# A nanobody against the strand face of a PqqD family protein

The site on this PqqD family protein, from the Terrabacteria group, poses a problem of mixed chemistry. Its strands expose leucine, valine and aromatic side chains, with acidic residues among them and a helical lysine and histidine to one side. A binder has to cover the greasy surface without stranding the polar groups.

Target sequence: MKEDVLVQELGGELVLLNLDSEEYFGLDTVGASMWQILQETGSIQATYDRLLEQYEVEPEQLKQDLLELIEKFVDHGLVELADS

Starting nanobody: QVQLVESGGGSVQAGGSLRLSCVASGDTSSILALGWFRQAPGKEREGVAALLPAFGRTYYADSVKGRFTVSLDNAKNTVYLQMNSLKPEDTALYYCAADTSGEVRRPLGGDYNYWGQGTQVTVSA

A model of the two together, with the target as the first chain:
Amino acid sequence: MKEDVLVQELGGELVLLNLDSEEYFGLDTVGASMWQILQETGSIQATYDRLLEQYEVEPEQLKQDLLELIEKFVDHGLVELADS
Amino acid sequence: QVQLVESGGGSVQAGGSLRLSCVASGDTSSILALGWFRQAPGKEREGVAALLPAFGRTYYADSVKGRFTVSLDNAKNTVYLQMNSLKPEDTALYYCAADTSGEVRRPLGGDYNYWGQGTQVTVSA
């Protein structure tokens, strides 16, 4: 988790605040699950597999939604890719 | 759905004070941000002050820092704007706004999805 990002629960949802950019980002129940599982596992695949079991959604739609959300996380400094 | 009702506007002489109130009702548990915006005739609407309830953080436009204070009473679902040392330049229609949308936003950016009807503040020289 990036040290410049605050996370708080909001009625079963999450809100993230990037302290450097002063941007906030709200996550609905599904997005909050995505964030939480991603933090627990460090794995996009494990996150996808758990969400597919929990929600009745089209597998292809879930995959696209998850990848789009992760891209937004990276683009807005909410997560970092783990390398180096 | 969120409903916002402003009150407390009025006329005051320069150097005076007013306190605006905004009562939020409906699905208030999903509110990510609460903000005050203003629009003077012939000008674009601008952010004045904002508060992120989950983090207890407040934000102010440079033009009002030190003079305006935004606060939230969670028990009453009421956000306040205390306006001190008012200037004629503060004359505007003041809007309360709430954001529940979940997109990346700046607190003073103005892309909030719920808006009140506005309350007029007039500051005479």

Numbering runs sequentially along each chain, not by an antibody scheme. Mutations are always in the binder, and the residues they touch are the target's. Each mutant is made from and compared with the reference, the best design so far. Every structure and outcome here is a computed prediction, untested at the bench.

## CDR2 and the surroundings of the target's Y24

Y59→W alters a CDR2 residue that rests against the target's E22. The mutant scores level with the reference and is not kept. The tryptophan lies against L17 instead, apparently trading one contact for another of similar worth.

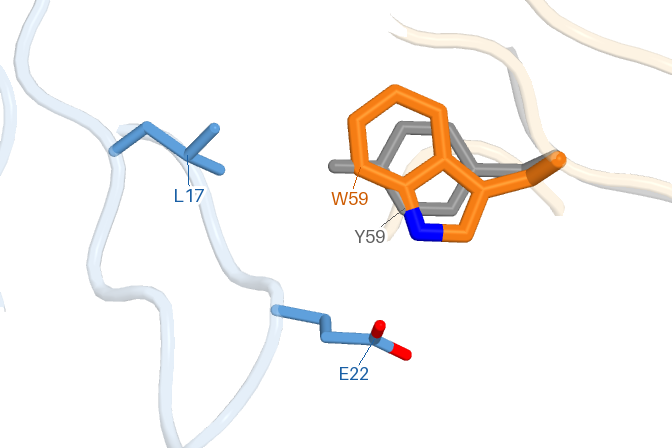
Y59→W near the target's L17 and E22, with the old side chain gray, the new one orange and target residues blue. Throughout, dashed lines are the polar contacts of just the one model drawn; the text goes by what most predictions agree on, which may be fewer bonds.

A33→N, F55→Y and E103→Y come together. A33 touches the target's Y24, F55 lies across L6, V7, Q8 and V15 to L17, and E103 forms a salt bridge with K72. This mutant scores far below the reference, and no reliable complex emerges. Polar groups in nonpolar contacts could be responsible, as could the missing charge.

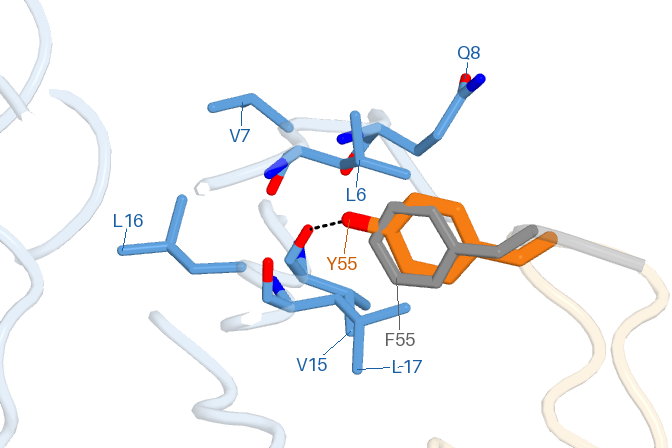
F55→Y with the target's L6 to Q8 and V15 to L17.

F55→L changes the ring on that same patch, alongside R105→G and P107→R. Both CDR3 residues lean on the target's Y24, and R105 also makes a main-chain hydrogen bond with it. The combination falls far below the reference, with no dependable binding mode. Adding a glycine and removing a proline may loosen CDR3 just as CDR2 loses coverage.

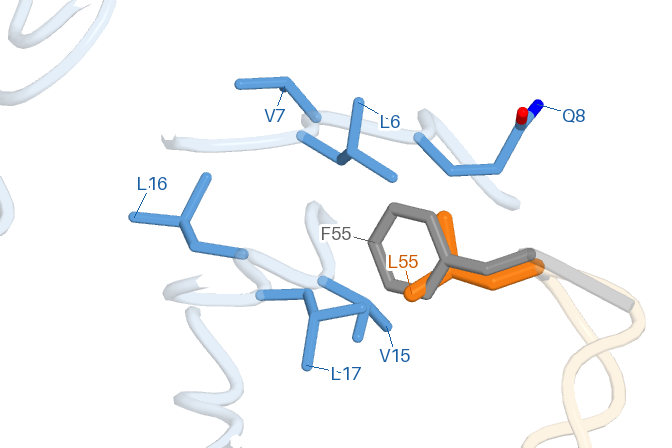
F55→L beside the target's L6 to Q8 and V15 to L17.

A54→Y enlarges a residue touching the target's Q8, while F55→I and E103→Y change the patch contact and the partner of K72. The score lands far below the reference, and the nanobody cannot be placed with confidence. Crowding near Q8, a poorer fit and the lost charge are all candidates.

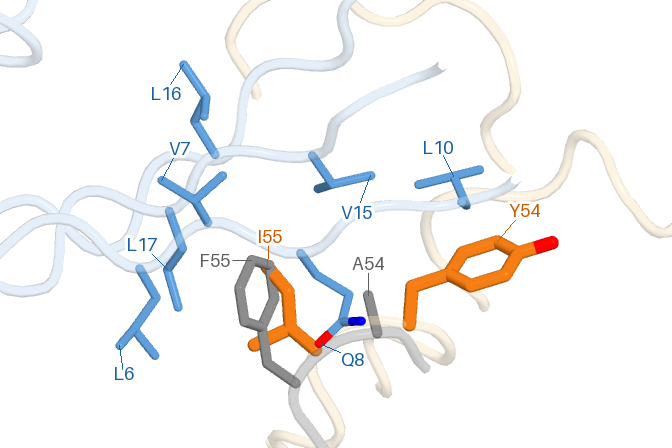
F55→I and A54→Y with the target's L6 to Q8, L10 and V15 to L17.

R105→N on its own changes the residue whose backbone pairs with the target's Y24. It scores on a par with the reference, which stays. Asparagine keeps both the hydrogen bond and the packing, which suggests that the main chain matters more here than the arginine's charge.

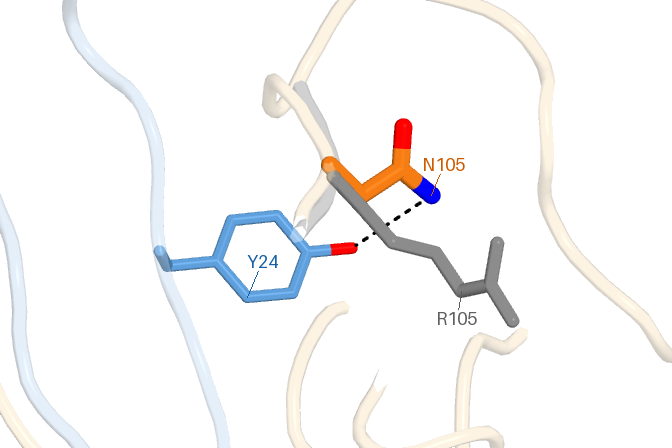
R105→N next to the target's Y24.

## CDR1 and CDR3 near the target's L10 and E13

S29→F and S30→R replace CDR1 serines that only graze the target's L10, and N113→D changes a CDR3 residue with no lasting contact. The mutant scores above the reference, and all three mutations are carried forward. F29 still only grazes L10, and neither R30 nor D113 holds a steady contact, so the interface does not explain the gain.

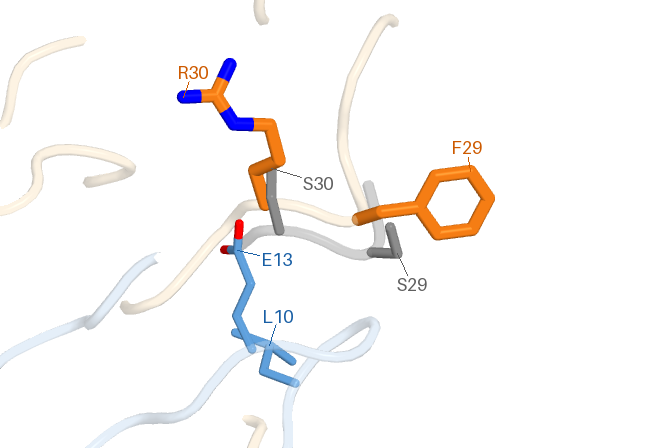
S30→R and S29→F with the target's L10 and E13.

G102→H puts a side chain where CDR3 merely brushes the target's F25, G26 and K72. This scores above the reference and replaces it. The histidine hydrogen-bonds to E13 and settles against G26 and D28. A polar ring probably suits this spot because it covers the exposed glycine while offering a donor to the acid.

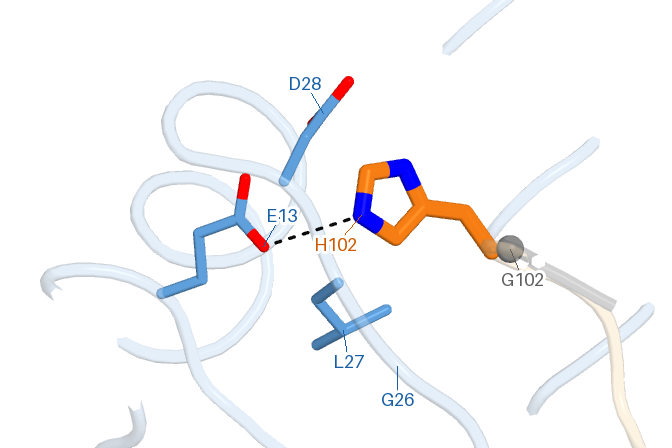
G102→H among the target's E13, G26, L27 and D28.

## The surface around the target's V15 and L17

L52→G removes a CDR2 side chain that sits on the target's L17 and Y24. The mutant scores below the reference. Glycine makes no steady contact, and the loop rearranges: the binder's P53 meets V15 and Y24, A54 exchanges packing on Q8 for a backbone hydrogen bond, and F55 loses V15 and L16. The leucine probably both fills space and positions its neighbors.

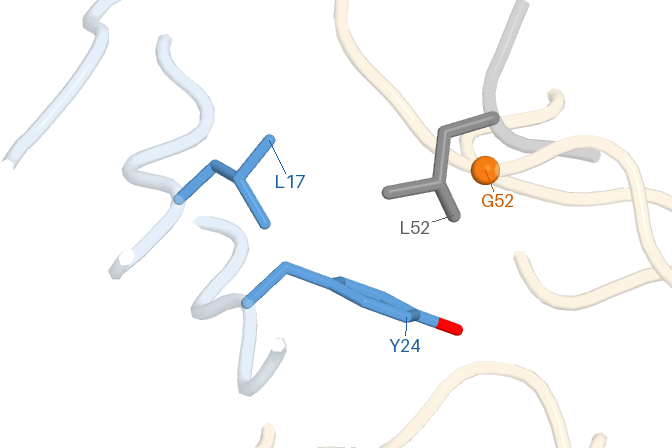
L52→G with the target's L17 and Y24.

L32→W is combined with V104→K and R105→T. L32 touches the target's V15 and Y24, V104 lies against E23, F25 and H76, and R105 pairs with Y24. Together they score far below the reference. W32 spreads onto L10, E13, L14 and G26, and T105 keeps the backbone bond. K104 forms a salt bridge with E23 but leaves F25, and the binder's E103 loses K72. The disturbance around the lysine may outweigh the added contacts, though no mutation is isolated.

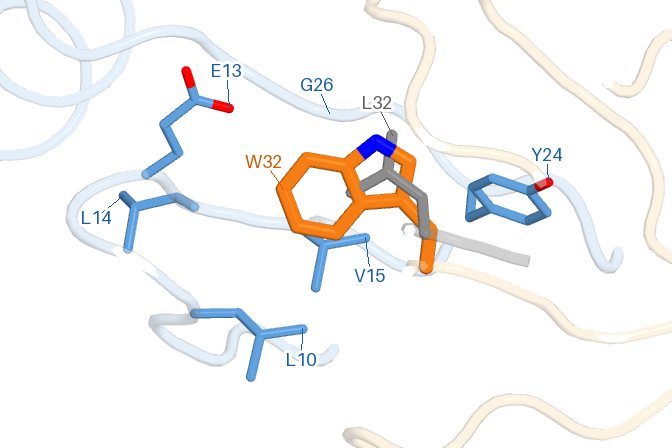
L32→W with the target's L10, E13 to V15, Y24 and G26.

F29→I changes a residue in only glancing contact with the target's L10. The score is essentially unchanged, and F29 stays. Isoleucine is just as detached, so the ring seems to contribute little.

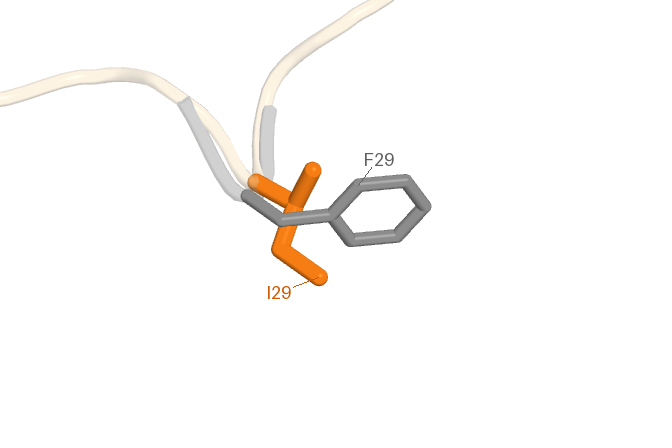
F29→I, with no target residue near enough to be drawn.

R30→Y, L52→F and H102→R are made at once. In the current reference, R30 forms a salt bridge with the target's E13, L52 covers L17 and Y24, and H102 bonds to E13 while touching G26 and D28. The result is far below the reference. Y30 rests on L10 and E13, R102 takes over the salt bridge, and F52 keeps the leucine's partners. Elsewhere the binder's R106 gains a bridge to E23, but F55 loses L16 and E103 loses K72, hinting at a shifted fit.

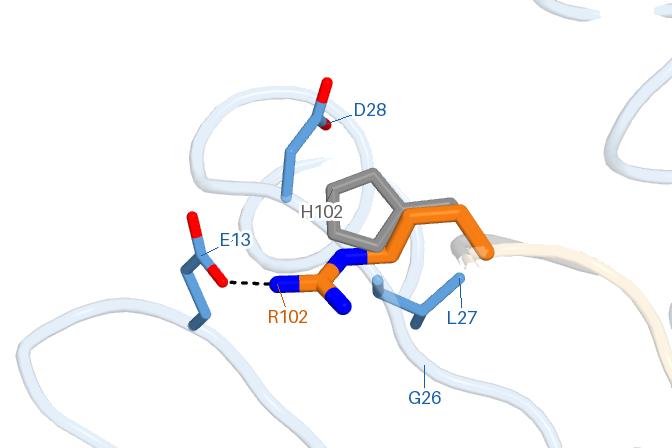
H102→R with the target's E13 and G26 to D28.

L52→F alone isolates the change over the target's L17 and Y24. It scores below the reference, though less severely than the triple mutant. The ring touches the same residues, yet the F55 contact with L16 and the E103 bridge to K72 again disappear. With glycine also unfavorable, this position appears to need a side chain of about leucine's size.

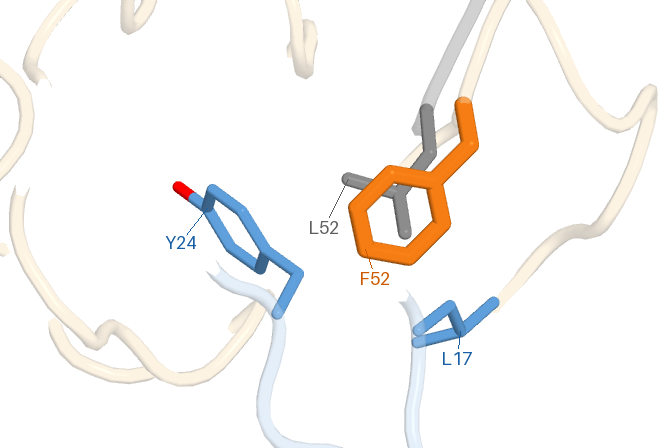
L52→F against the target's L17 and Y24.

L32→F enlarges the CDR1 residue on the target's V15 and Y24. The mutant scores above the reference and takes its place. Phenylalanine keeps both contacts and extends to L10, E13 and G26, while the binder's H102 gains packing on E13 and L27. A flat ring probably covers this surface more fully. Tryptophan reached similar residues, so its companions may account for that earlier loss.

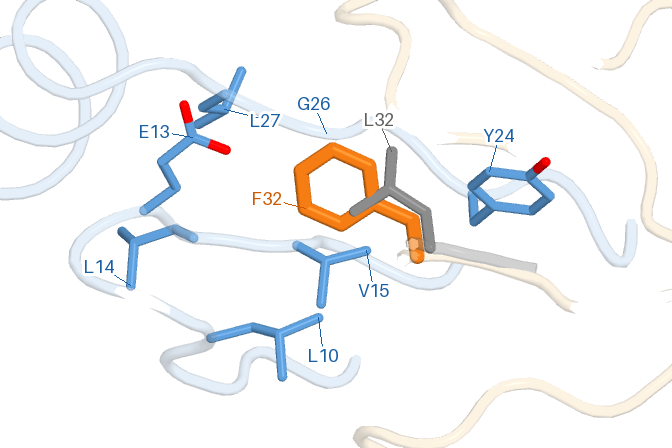
L32→F with the target's L10, E13 to V15, Y24, G26 and L27.

## Across the strand face

F55→I, H102→D and R105→W change the contacts with the target's L6 to L17 patch, its E13 and G26 to D28, and its Y24, respectively. The mutant scores far below the reference and yields no trustworthy pose. Aspartate between the acidic E13 and D28 is likely to be repelled, although either other mutation could contribute.

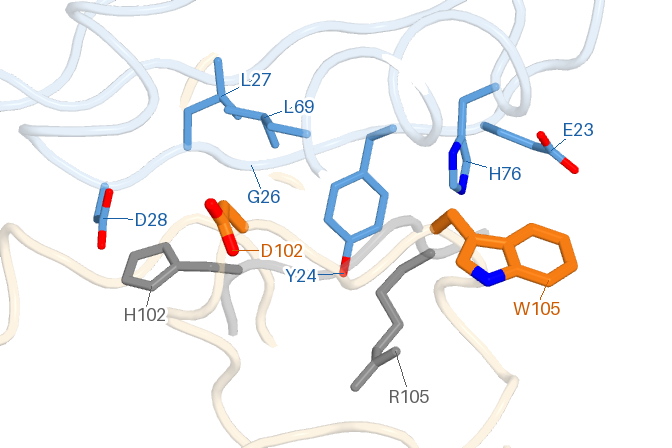
H102→D and R105→W with the target's E23, Y24, G26 to D28, L69 and H76.

F32→I and F55→L replace the rings centered on the target's V15 and L17, and Y112→R changes a residue that just brushes Y24. This combination comes in below the reference. I32 keeps only V15 and Y24, L55 keeps only Q8 and L17, and the binder's R30 loses its bridge to E13. R112 gains a hydrogen bond to Y24, apparently too little to offset the reduced coverage.

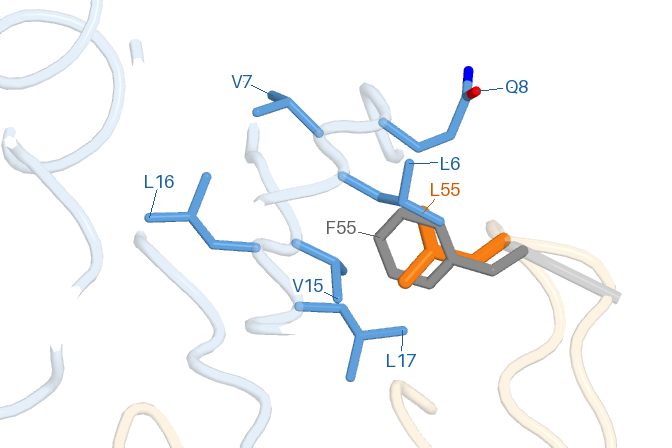
F55→L with the target's L6 to Q8 and V15 to L17.

F29→N changes a residue that now lies against the target's G11. It scores about even with the reference and is not adopted. Asparagine only skims L10 and G11, again suggesting a tolerant position.

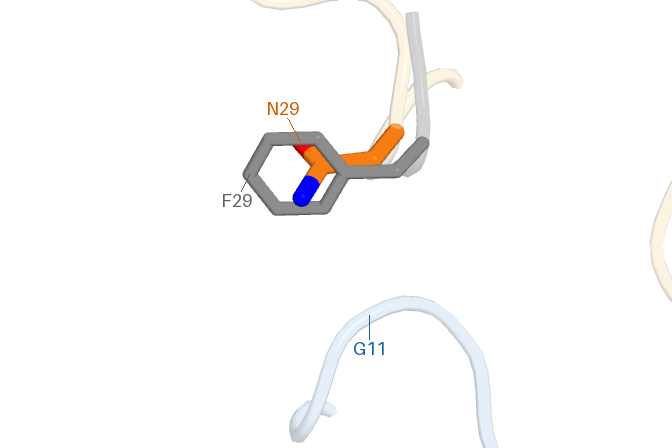
F29→N near the target's G11.

D99→I replaces a CDR3 residue that hydrogen-bonds to and presses against the target's Y24. The score drops below the reference. Isoleucine hardly reaches Y24, and the binder's R106 loses its hydrogen bond to the backbone of S21. The aspartate probably satisfies the tyrosine and helps organize CDR3, which a hydrocarbon cannot do in the same way.

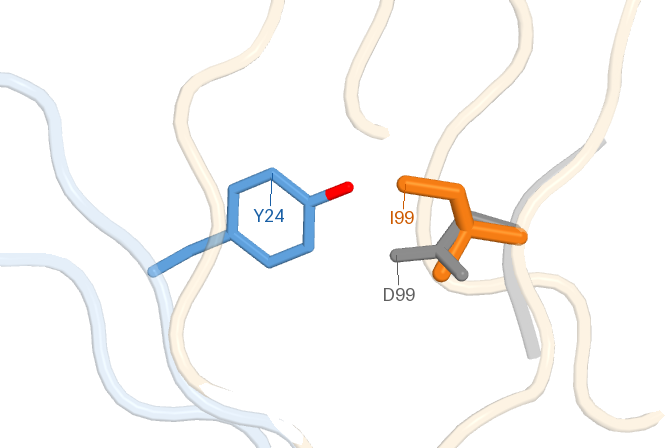
D99→I beside the target's Y24.

F29→M, F55→V and D99→F change the contact with the target's G11, the ring on its L6 to L17 patch and the hydrogen bond to its Y24. They score far below the reference, with no convincing complex. Given the tolerance at position 29, the other two are likelier causes.

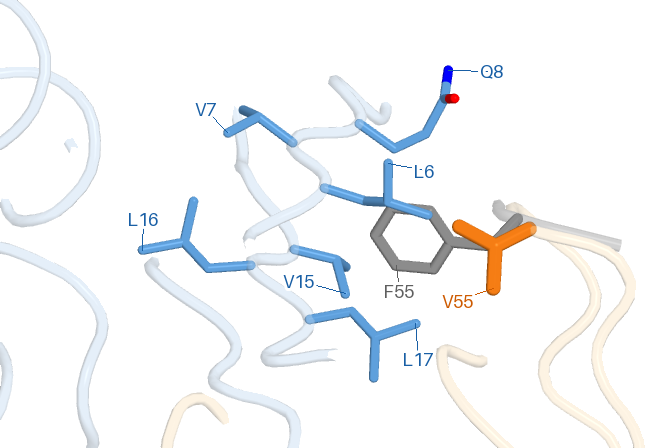
F55→V with the target's L6 to Q8 and V15 to L17.

H102→Y swaps the ring that bonds to the target's E13 and covers G26 to D28. The mutant ties with the reference, so histidine stays. Tyrosine reproduces those contacts, suggesting that either hydrogen-bonding ring serves.

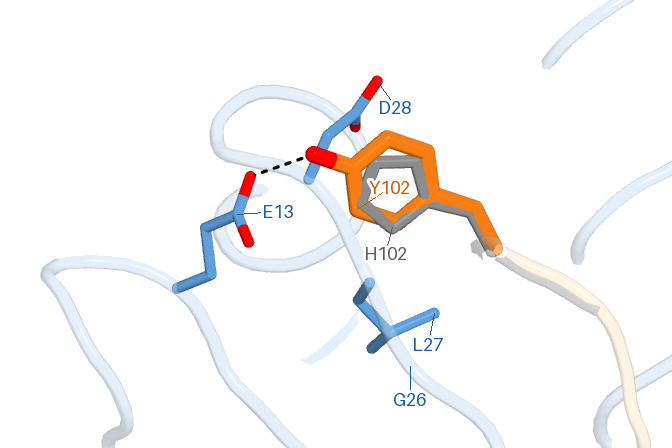
H102→Y with the target's E13 and G26 to D28.

## What the target asks of a binder

The best design carries S29→F, S30→R, L32→F, G102→H and N113→D. It scores far above the start, with a confidently predicted interface.

Best design: QVQLVESGGGSVQAGGSLRLSCVASGDTFRIFALGWFRQAPGKEREGVAALLPAFGRTYYADSVKGRFTVSLDNAKNTVYLQMNSLKPEDTALYYCAADTSHEVRRPLGGDYDYWGQGTQVTVSA

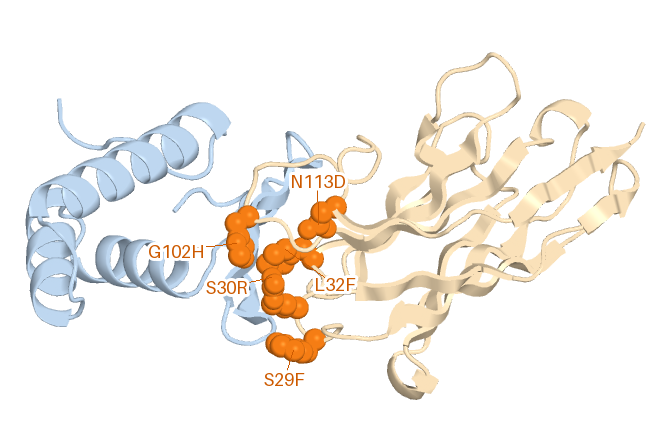
The whole final complex, with the target pale blue, the binder pale orange and side chains that differ from the start as orange spheres.

The predictions favor a nonpolar core over the target's V15, L17 and Y24, made of phenylalanine at binder position 32, leucine at 52 and phenylalanine at 55. Every mutant lacking F55 scores lower, although none changes it alone.

Around that core, they favor aspartate at binder position 99 for the target's Y24, an intact backbone pairing at 105, and histidine or tyrosine at 102 facing E13. The best design also keeps salt bridges from R30 to the target's E13 and from E103 to its K72, neither tested in isolation. Binder positions 29, 59 and 105 tolerate the single substitutions tried.

The models argue against shrinking or enlarging L52 and against making position 99 hydrophobic. More tentatively, they discourage aliphatic replacements for the core rings, an acid at 102 and lysine at 104.